Designing a minibinder against a CtsR family transcriptional regulator

Target, the CtsR family regulator from Eubacteriales: MKLSDLIAQFITDQLTGQDAVELQRSQLASRFGCAPSQINYVIETRFSPARGFSVESRRGGGGYIRIVRVPMGPSALLQHTVAALGEQVDQSGAQLLLYDLHKAGILGDECFCALKACLGDQALSAVPQPLRPRLRAEMLGAALAALAAEQ

Starting binder: MNKFKSRSKAIFIILILLYVLAKFLAKYPPDNDDGSDGSSLEKILKFLRRFIKAFLKPLKDDDDDHD

Modelled complex:
């Protein structure tokens, strides 16, 4: 497991059964033996608003962060995901987005499997690797926009 | 009947993906020295065939008797 995956899993485990968790950046950095910038990167990429989280810094606290799970309806989650989708997305990022939408009930089993397969590197093997993240983002964005229009 | 509705939605999404792929390849054609149309077209057809195979596999079987 990569260090970033371990950090994300730890924070996710702290959120299991809770809607919010408070953590100190220094404590996380010390626990995982990494720079605070690595902690910031993980939080910004794995606990973003596109994934249904809100990150708050408390003024006057010792630099701690508060990660809050924000409940969203299916339509709001779709629109938020489309808005947060960048110009490029890798296979792991696409799979996480599809998984989140599947758990939310927005994607049925067949749609989830089809999108996961079609956006994967194996299906895109005819496309040069430098172009795949951009194509993946365009394909995913179009599919999500179409799903949002049906809501 | 929910299986049929889910399949129709998945087909719709696959068509959107193929449309986006076609637009993308028209903008950024593969850079081939031999300039063969067959190379680019063959890649698109193989991609489409993989999509159809992956999509149709779950549709084939409620219970495995499609001989």
């Amino acid at each position: 497991m990569k260090l970033s995956d371990l950090i994300a899993q730890f924070i996710t485990d702290q959120l299991t059964g809770q809607d919010a968790v408070e953590l100190q950046r220094s404590q996380l950095a010390s626990r995982f033996g990494c720079a605070p910038s690595q902690i910031n990167y993980v939080i910004e990429t794995r606990f973003s608003p596109a994934r249904g989280f809100s990150v708050e810094s408390r003024r006057g606290g010792g630099g701690y962060i508060r990660i809050v799970r924000v409940p969203m309806g299916p339509s709001a989650l779709l629109q938020h995901t489309v808005a947060a989708l960048g110009e490029q997305v890798d296979q792991s990022g696409a799979q996480l987005l599809l998984y989140d939408l599947h758990k939310a009930g927005i994607l049925g089993d067949e749609c989830f499997c089809a999108l996961k397969a079609c956006l994967g590197d194996q299906a895109l093997s005819a496309v040069p690797q430098p172009l795949r993240p951009r194509l993946r983002a365009e394909m995913l964005g179009a599919a999500l926009a179409a799903l949002a229009a049906e809501q | 009947m929910n299986k049929f509705k889910s399949r129709s939605k998945a087909i719709f999404i696959i068509l959107i993906l193929l449309y986006v792929l076609a637009k993308f390849l028209a903008k950024y054609p593969p850079d081939n020295d031999d300039g063969s149309d067959g190379s680019s077209l063959e890649k698109i057809l193989k991609f489409l065939r993989r999509f159809i195979k992956a999509f149709l596999k779950p549709l084939k079987d409620d219970d495995d008797d499609h001989d």

The site comprised the target's helical stretches D109–L119 and L131–E150 and the loop between them, a largely hydrophobic surface bordered by charges. Residues numbered above 100 belong to the target, and the rest to the 67-residue binder. All structures were computed, so every effect on binding is a prediction, not a measurement. Each candidate was compared with the parent, the best design up to that point.

1. F12→Y and L17→M altered helix 1 of the starting binder, which had no reliable placement on the target. The candidate ranked about the same and was set aside. Its position remained too uncertain to assign contacts.

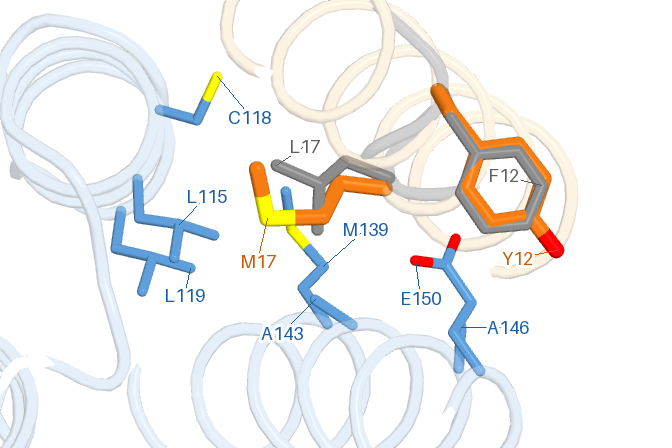
L17→M and F12→Y near target L115, M139 and A146, with old side chains gray, new ones orange and target residues blue. Only one of the repeated predictions is pictured each time, with dashes for its possible hydrogen bonds; the text goes by what most predictions agree on, which may be fewer bonds.

2. I13→L in helix 1 was paired with R50→E in helix 2, neither position having defined contacts. The candidate ranked better and became the parent. L13 settled against C111, L115, A143 and L147, while E50 met Q122 and A123. Leucine may have fitted that hydrophobic patch better than β-branched isoleucine, although the charge reversal could also have contributed.

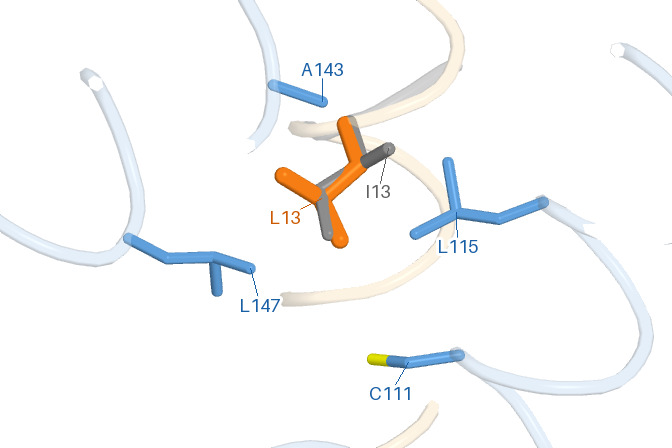
I13→L beside target C111, L115, A143 and L147.

3. L21→I and F24→Y changed neighbors on helix 1. L21 had touched L135 and M139, and F24 had lain against L131, R134, L135 and E138. The candidate ranked far worse and lost its defined placement. Either the altered branching or the added hydroxyl may have disturbed a close fit.

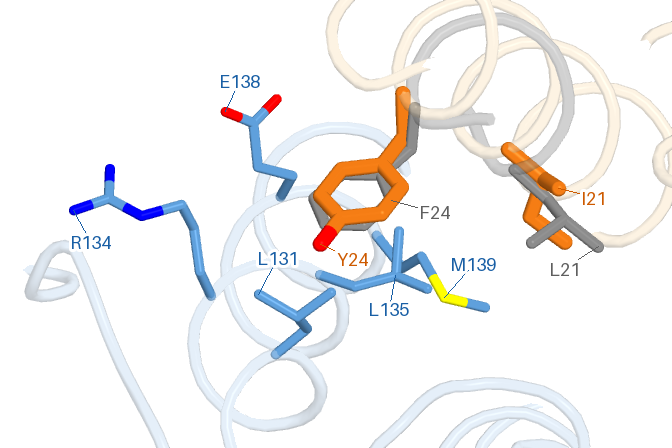
F24→Y and L21→I near target L131, R134, L135, E138 and M139.

4. L17→Y and V20→M replaced helix 1 residues that contacted L115, C118 and M139, and E138 and M139, respectively. This pair ranked far worse, with no dependable binding mode. Both side chains grew, so crowding around M139 was a plausible cause.

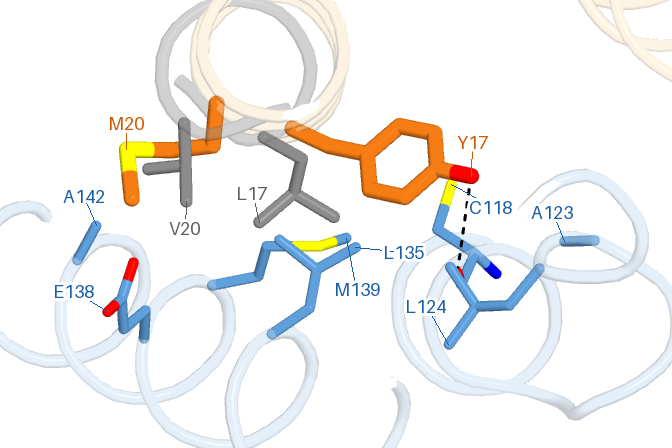
L17→Y and V20→M near target C118, E138 and M139.

5. L13→E, K27→N and A54→L came together. L13 had occupied the patch around L115, K27 had no consistent partner, and A54 on helix 2 had grazed A117. The result ranked far worse and could not be placed reliably. Burying a carboxylate among hydrophobic residues was the likeliest problem, though it was not tested alone.

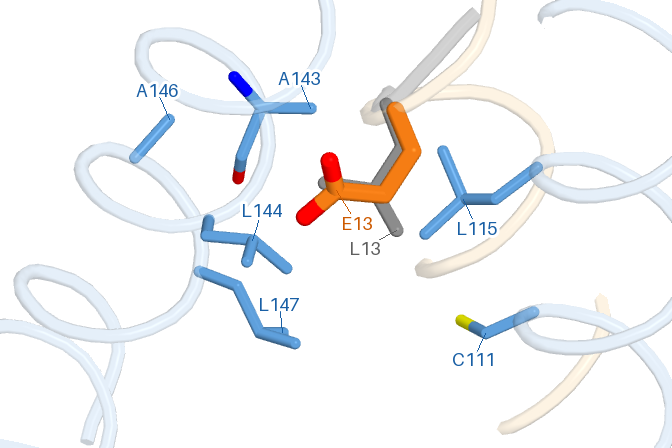
L13→E among target C111, L115, A143 and L147.

6. S6→P removed a helix 1 serine that hydrogen-bonded to E110, and D62→V replaced a helix 2 residue with no regular contact. The ranking was essentially unchanged, and the parent stayed. P6 only brushed E110 and C111, and V62 found no partner, suggesting that the hydrogen bond was dispensable here.

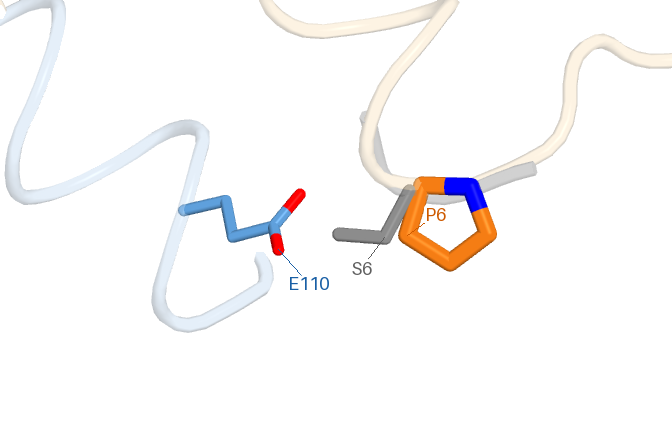
S6→P beside target E110.

7. L17→M was now combined with L59→Q. L17 had rested on L115, C118 and M139, while L59 on helix 2 had no stable contact. The candidate ranked better, and both substitutions were kept. M17 retained those partners and reached A143, although I14 lost C118 and L21 lost M139. Methionine's flexibility may have helped, but so might a polar residue at the still unengaged position 59.

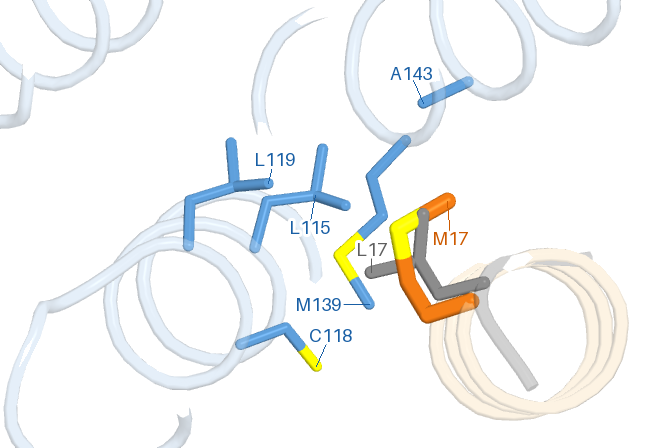
L17→M among target L115, C118, L119, M139 and A143.

8. R7→M and F24→L altered opposite ends of helix 1. R7 had held E110 through a salt bridge, packing and a backbone hydrogen bond, and F24 had covered the patch around L135. The candidate ranked far worse, its position no longer defined. Losing either the charge pair or the broad aromatic face could have been responsible.

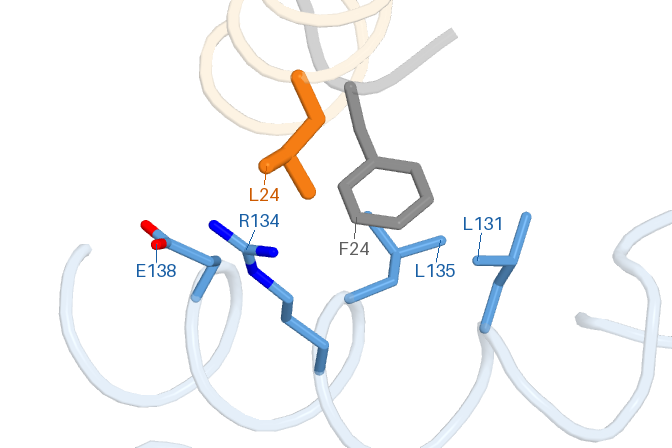
F24→L beside target L131, R134, L135 and E138.

9. L13→F and I16→W enlarged helix 1 residues lying against the L115 patch and A142, respectively. The candidate ranked worse. F13 kept leucine's partners and W16 only skimmed A142, so the added bulk apparently bought no useful packing. A new salt bridge from K27 to E138 did not compensate.

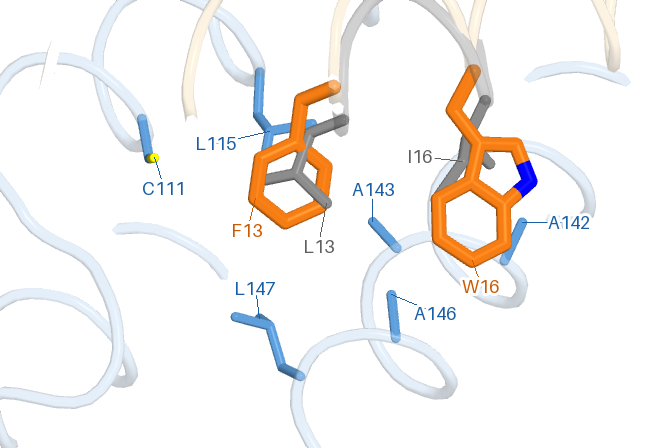
L13→F and I16→W near target C111, L115, A142, A143 and L147.

10. L21→M changed a residue touching L135, and F47→L shrank a helix 2 residue touching C118, A123, L124 and M139. This combination ranked worse. M21 added M139, but L47 shifted to L124, A126 and V127, while K46 and E50 lost their contacts with the target's loop. A less favorable seating of helix 2 may have outweighed the gains.

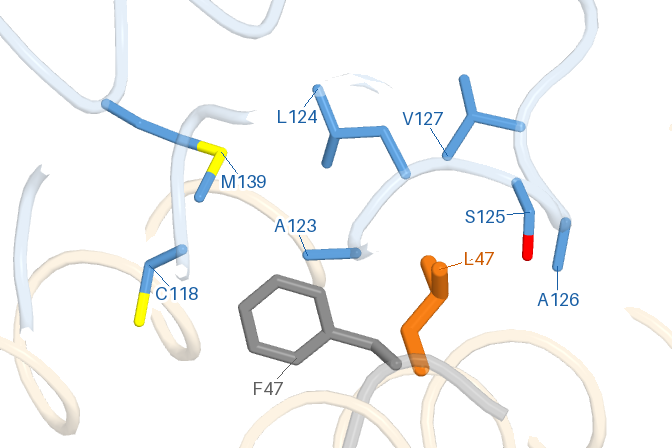
F47→L near target C118, M139 and loop residues A123–V127.

11. F47→S, F51→L and P58→A all fell in helix 2. F47 had bridged the target's loop and helices, F51 had contacted A114, A117 and C118, and P58 had no lasting partner. The candidate ranked better and took over as parent. S47 only brushed the loop, L51 met C118 and M139, and A58 lightly touched C113, A114 and A117. A54 also gained A123, and F55 gained C118. Removing bulk and a helix-disrupting proline may together have let the helix reseat, so shrinking F47 was not harmful in every setting.

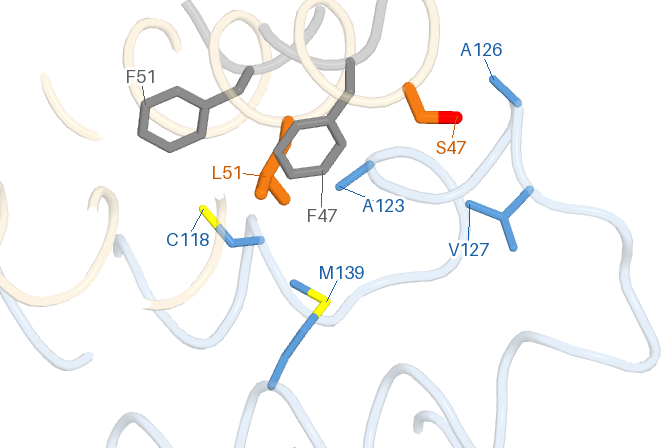
F51→L and F47→S near target C118, A126, V127 and M139, with the old binder laid onto the new pose.

12. K5→T and H66→N changed residues without consistent contacts, while M17→L reversed an earlier substitution at a position touching L115, C118, L119 and M139. The candidate ranked level with the parent and was not adopted. L17 kept all but L119, and F55 lost C118. Either flexible methionine or leucine seemed to serve at position 17.

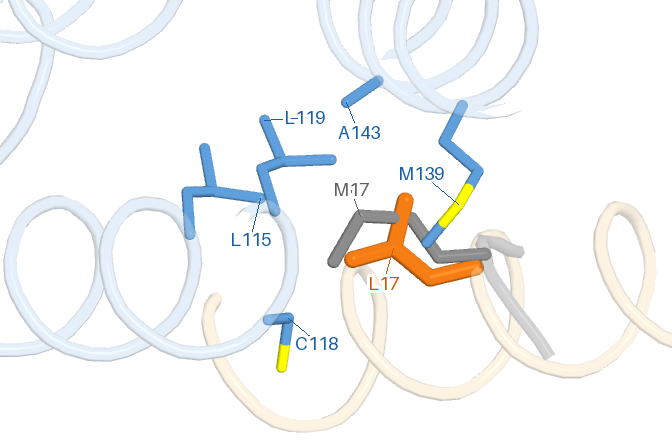
M17→L among target L115, C118, L119, M139 and A143.

13. K3→N, K9→N and F24→M all affected helix 1. K3 had grazed E110, K9 had touched C111 and formed a salt bridge with E150, and F24 still covered the L135 patch. The design ranked far worse, with no trustworthy placement. Suspicion again fell on replacing F24, but removing positive charge near target glutamates was also a possible cause.

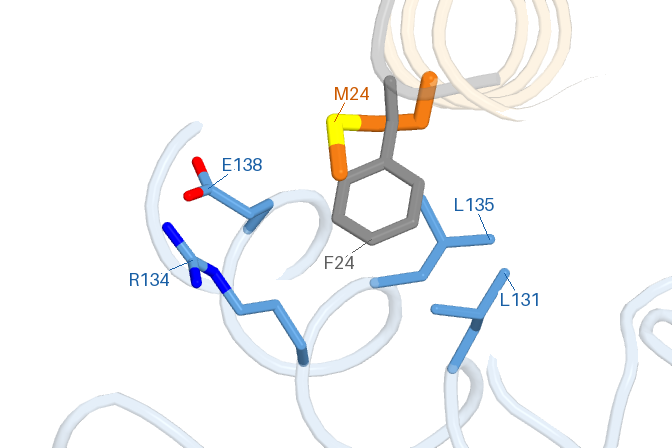
F24→M beside target L131, R134, L135 and E138.

14. M1→L at the N-terminus accompanied D62→V in helix 2, where neither old residue held a steady contact. The candidate ranked better and was carried forward. L1 stayed unengaged, but V62 lay against D109, E110 and C113, and A58 settled onto C113. S6 gained a hydrogen bond to E110, while R7 lost its own and Y28 lost one to R134. Removing a negative charge beside acidic residues probably helped. Valine had made no contact in candidate 6, so it may have needed the remodeled helix 2.

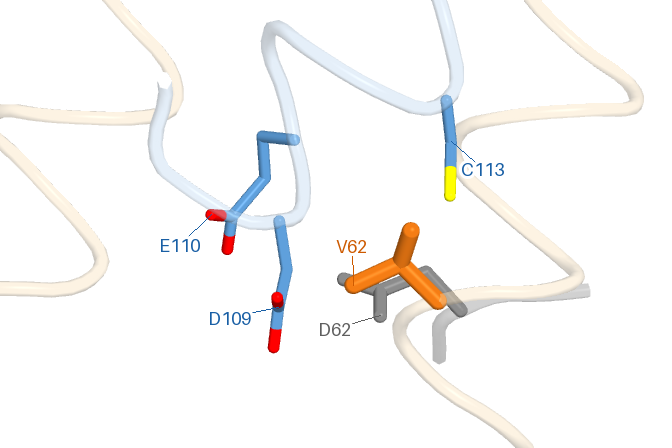
D62→V beside target D109, E110 and C113.

15. S6→P returned with K23→Q and F55→L. S6 had hydrogen-bonded to E110, K23 had no regular partner, and F55 on helix 2 had rested on A114. The candidate ranked far worse. P6 made only glancing contact with E110 and C111. L55 added C118, but L51 lost M139, A54 lost A117 and A58 lost C113. Since proline had been tolerated earlier, a loosened helix 2 was a plausible explanation.

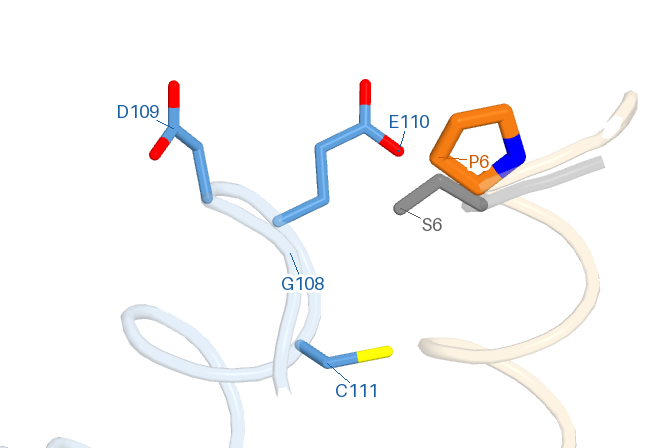
S6→P near target G108, D109, E110 and C111.

16. Y28→F, E50→S and Q59→P were made together. Y28, in a binder loop, had grazed L131 and R134, and E50 had grazed the target's loop. Q59 by now lay against E110 and hydrogen-bonded to its backbone. The candidate ranked far worse, leaving its placement unresolved. Proline could have both removed that bond and distorted helix 2, though the other substitutions could not be excluded.

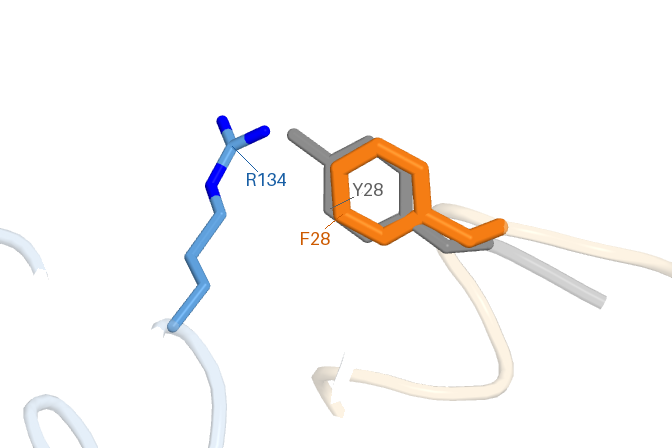
Y28→F beside target R134.

Candidate 14 was the best design, ranking far better than the start and having a confidently predicted interface. It carried M1→L, I13→L, L17→M, F47→S, R50→E, F51→L, P58→A, L59→Q and D62→V.

Final binder: LNKFKSRSKAIFLILIMLYVLAKFLAKYPPDNDDGSDGSSLEKILKSLRELIKAFLKAQKDVDDDHD

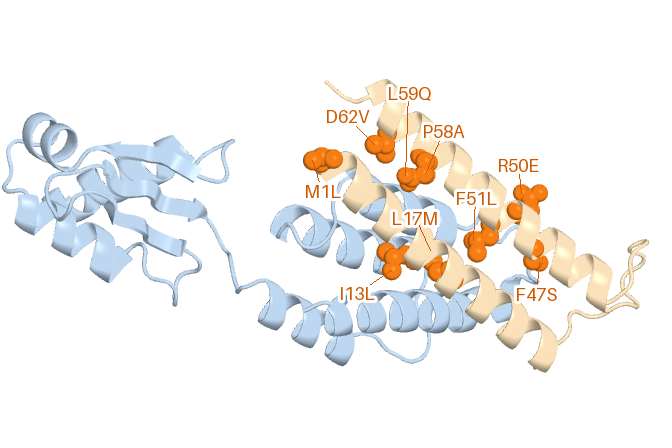
The final complex, with the target pale blue, the binder pale orange and side chains that differ from the start as orange spheres.

Although no substitution was tested alone, the predictions favored a closely fitted hydrophobic face on helix 1: leucine at 13 against C111, L115 and A143, methionine or leucine at 17 against C118 and M139, and aliphatic I16, V20 and L21 along the target's L135–A142 stretch. Phenylalanine appeared preferable at 24, since every candidate replacing it ranked far worse. Helix 2 did best with serine at 47, leucine at 51, alanines at 54 and 58, phenylalanine at 55 and valine at 62. At the acidic rim, the models favored R7 and K9 opposite E110 and E150, with hydrogen-bonding S6 and Q59 beside E110. They argued against charge at 13, bulky aromatics at 13, 16 or 17, proline at 58 or 59, and an acidic residue at 62.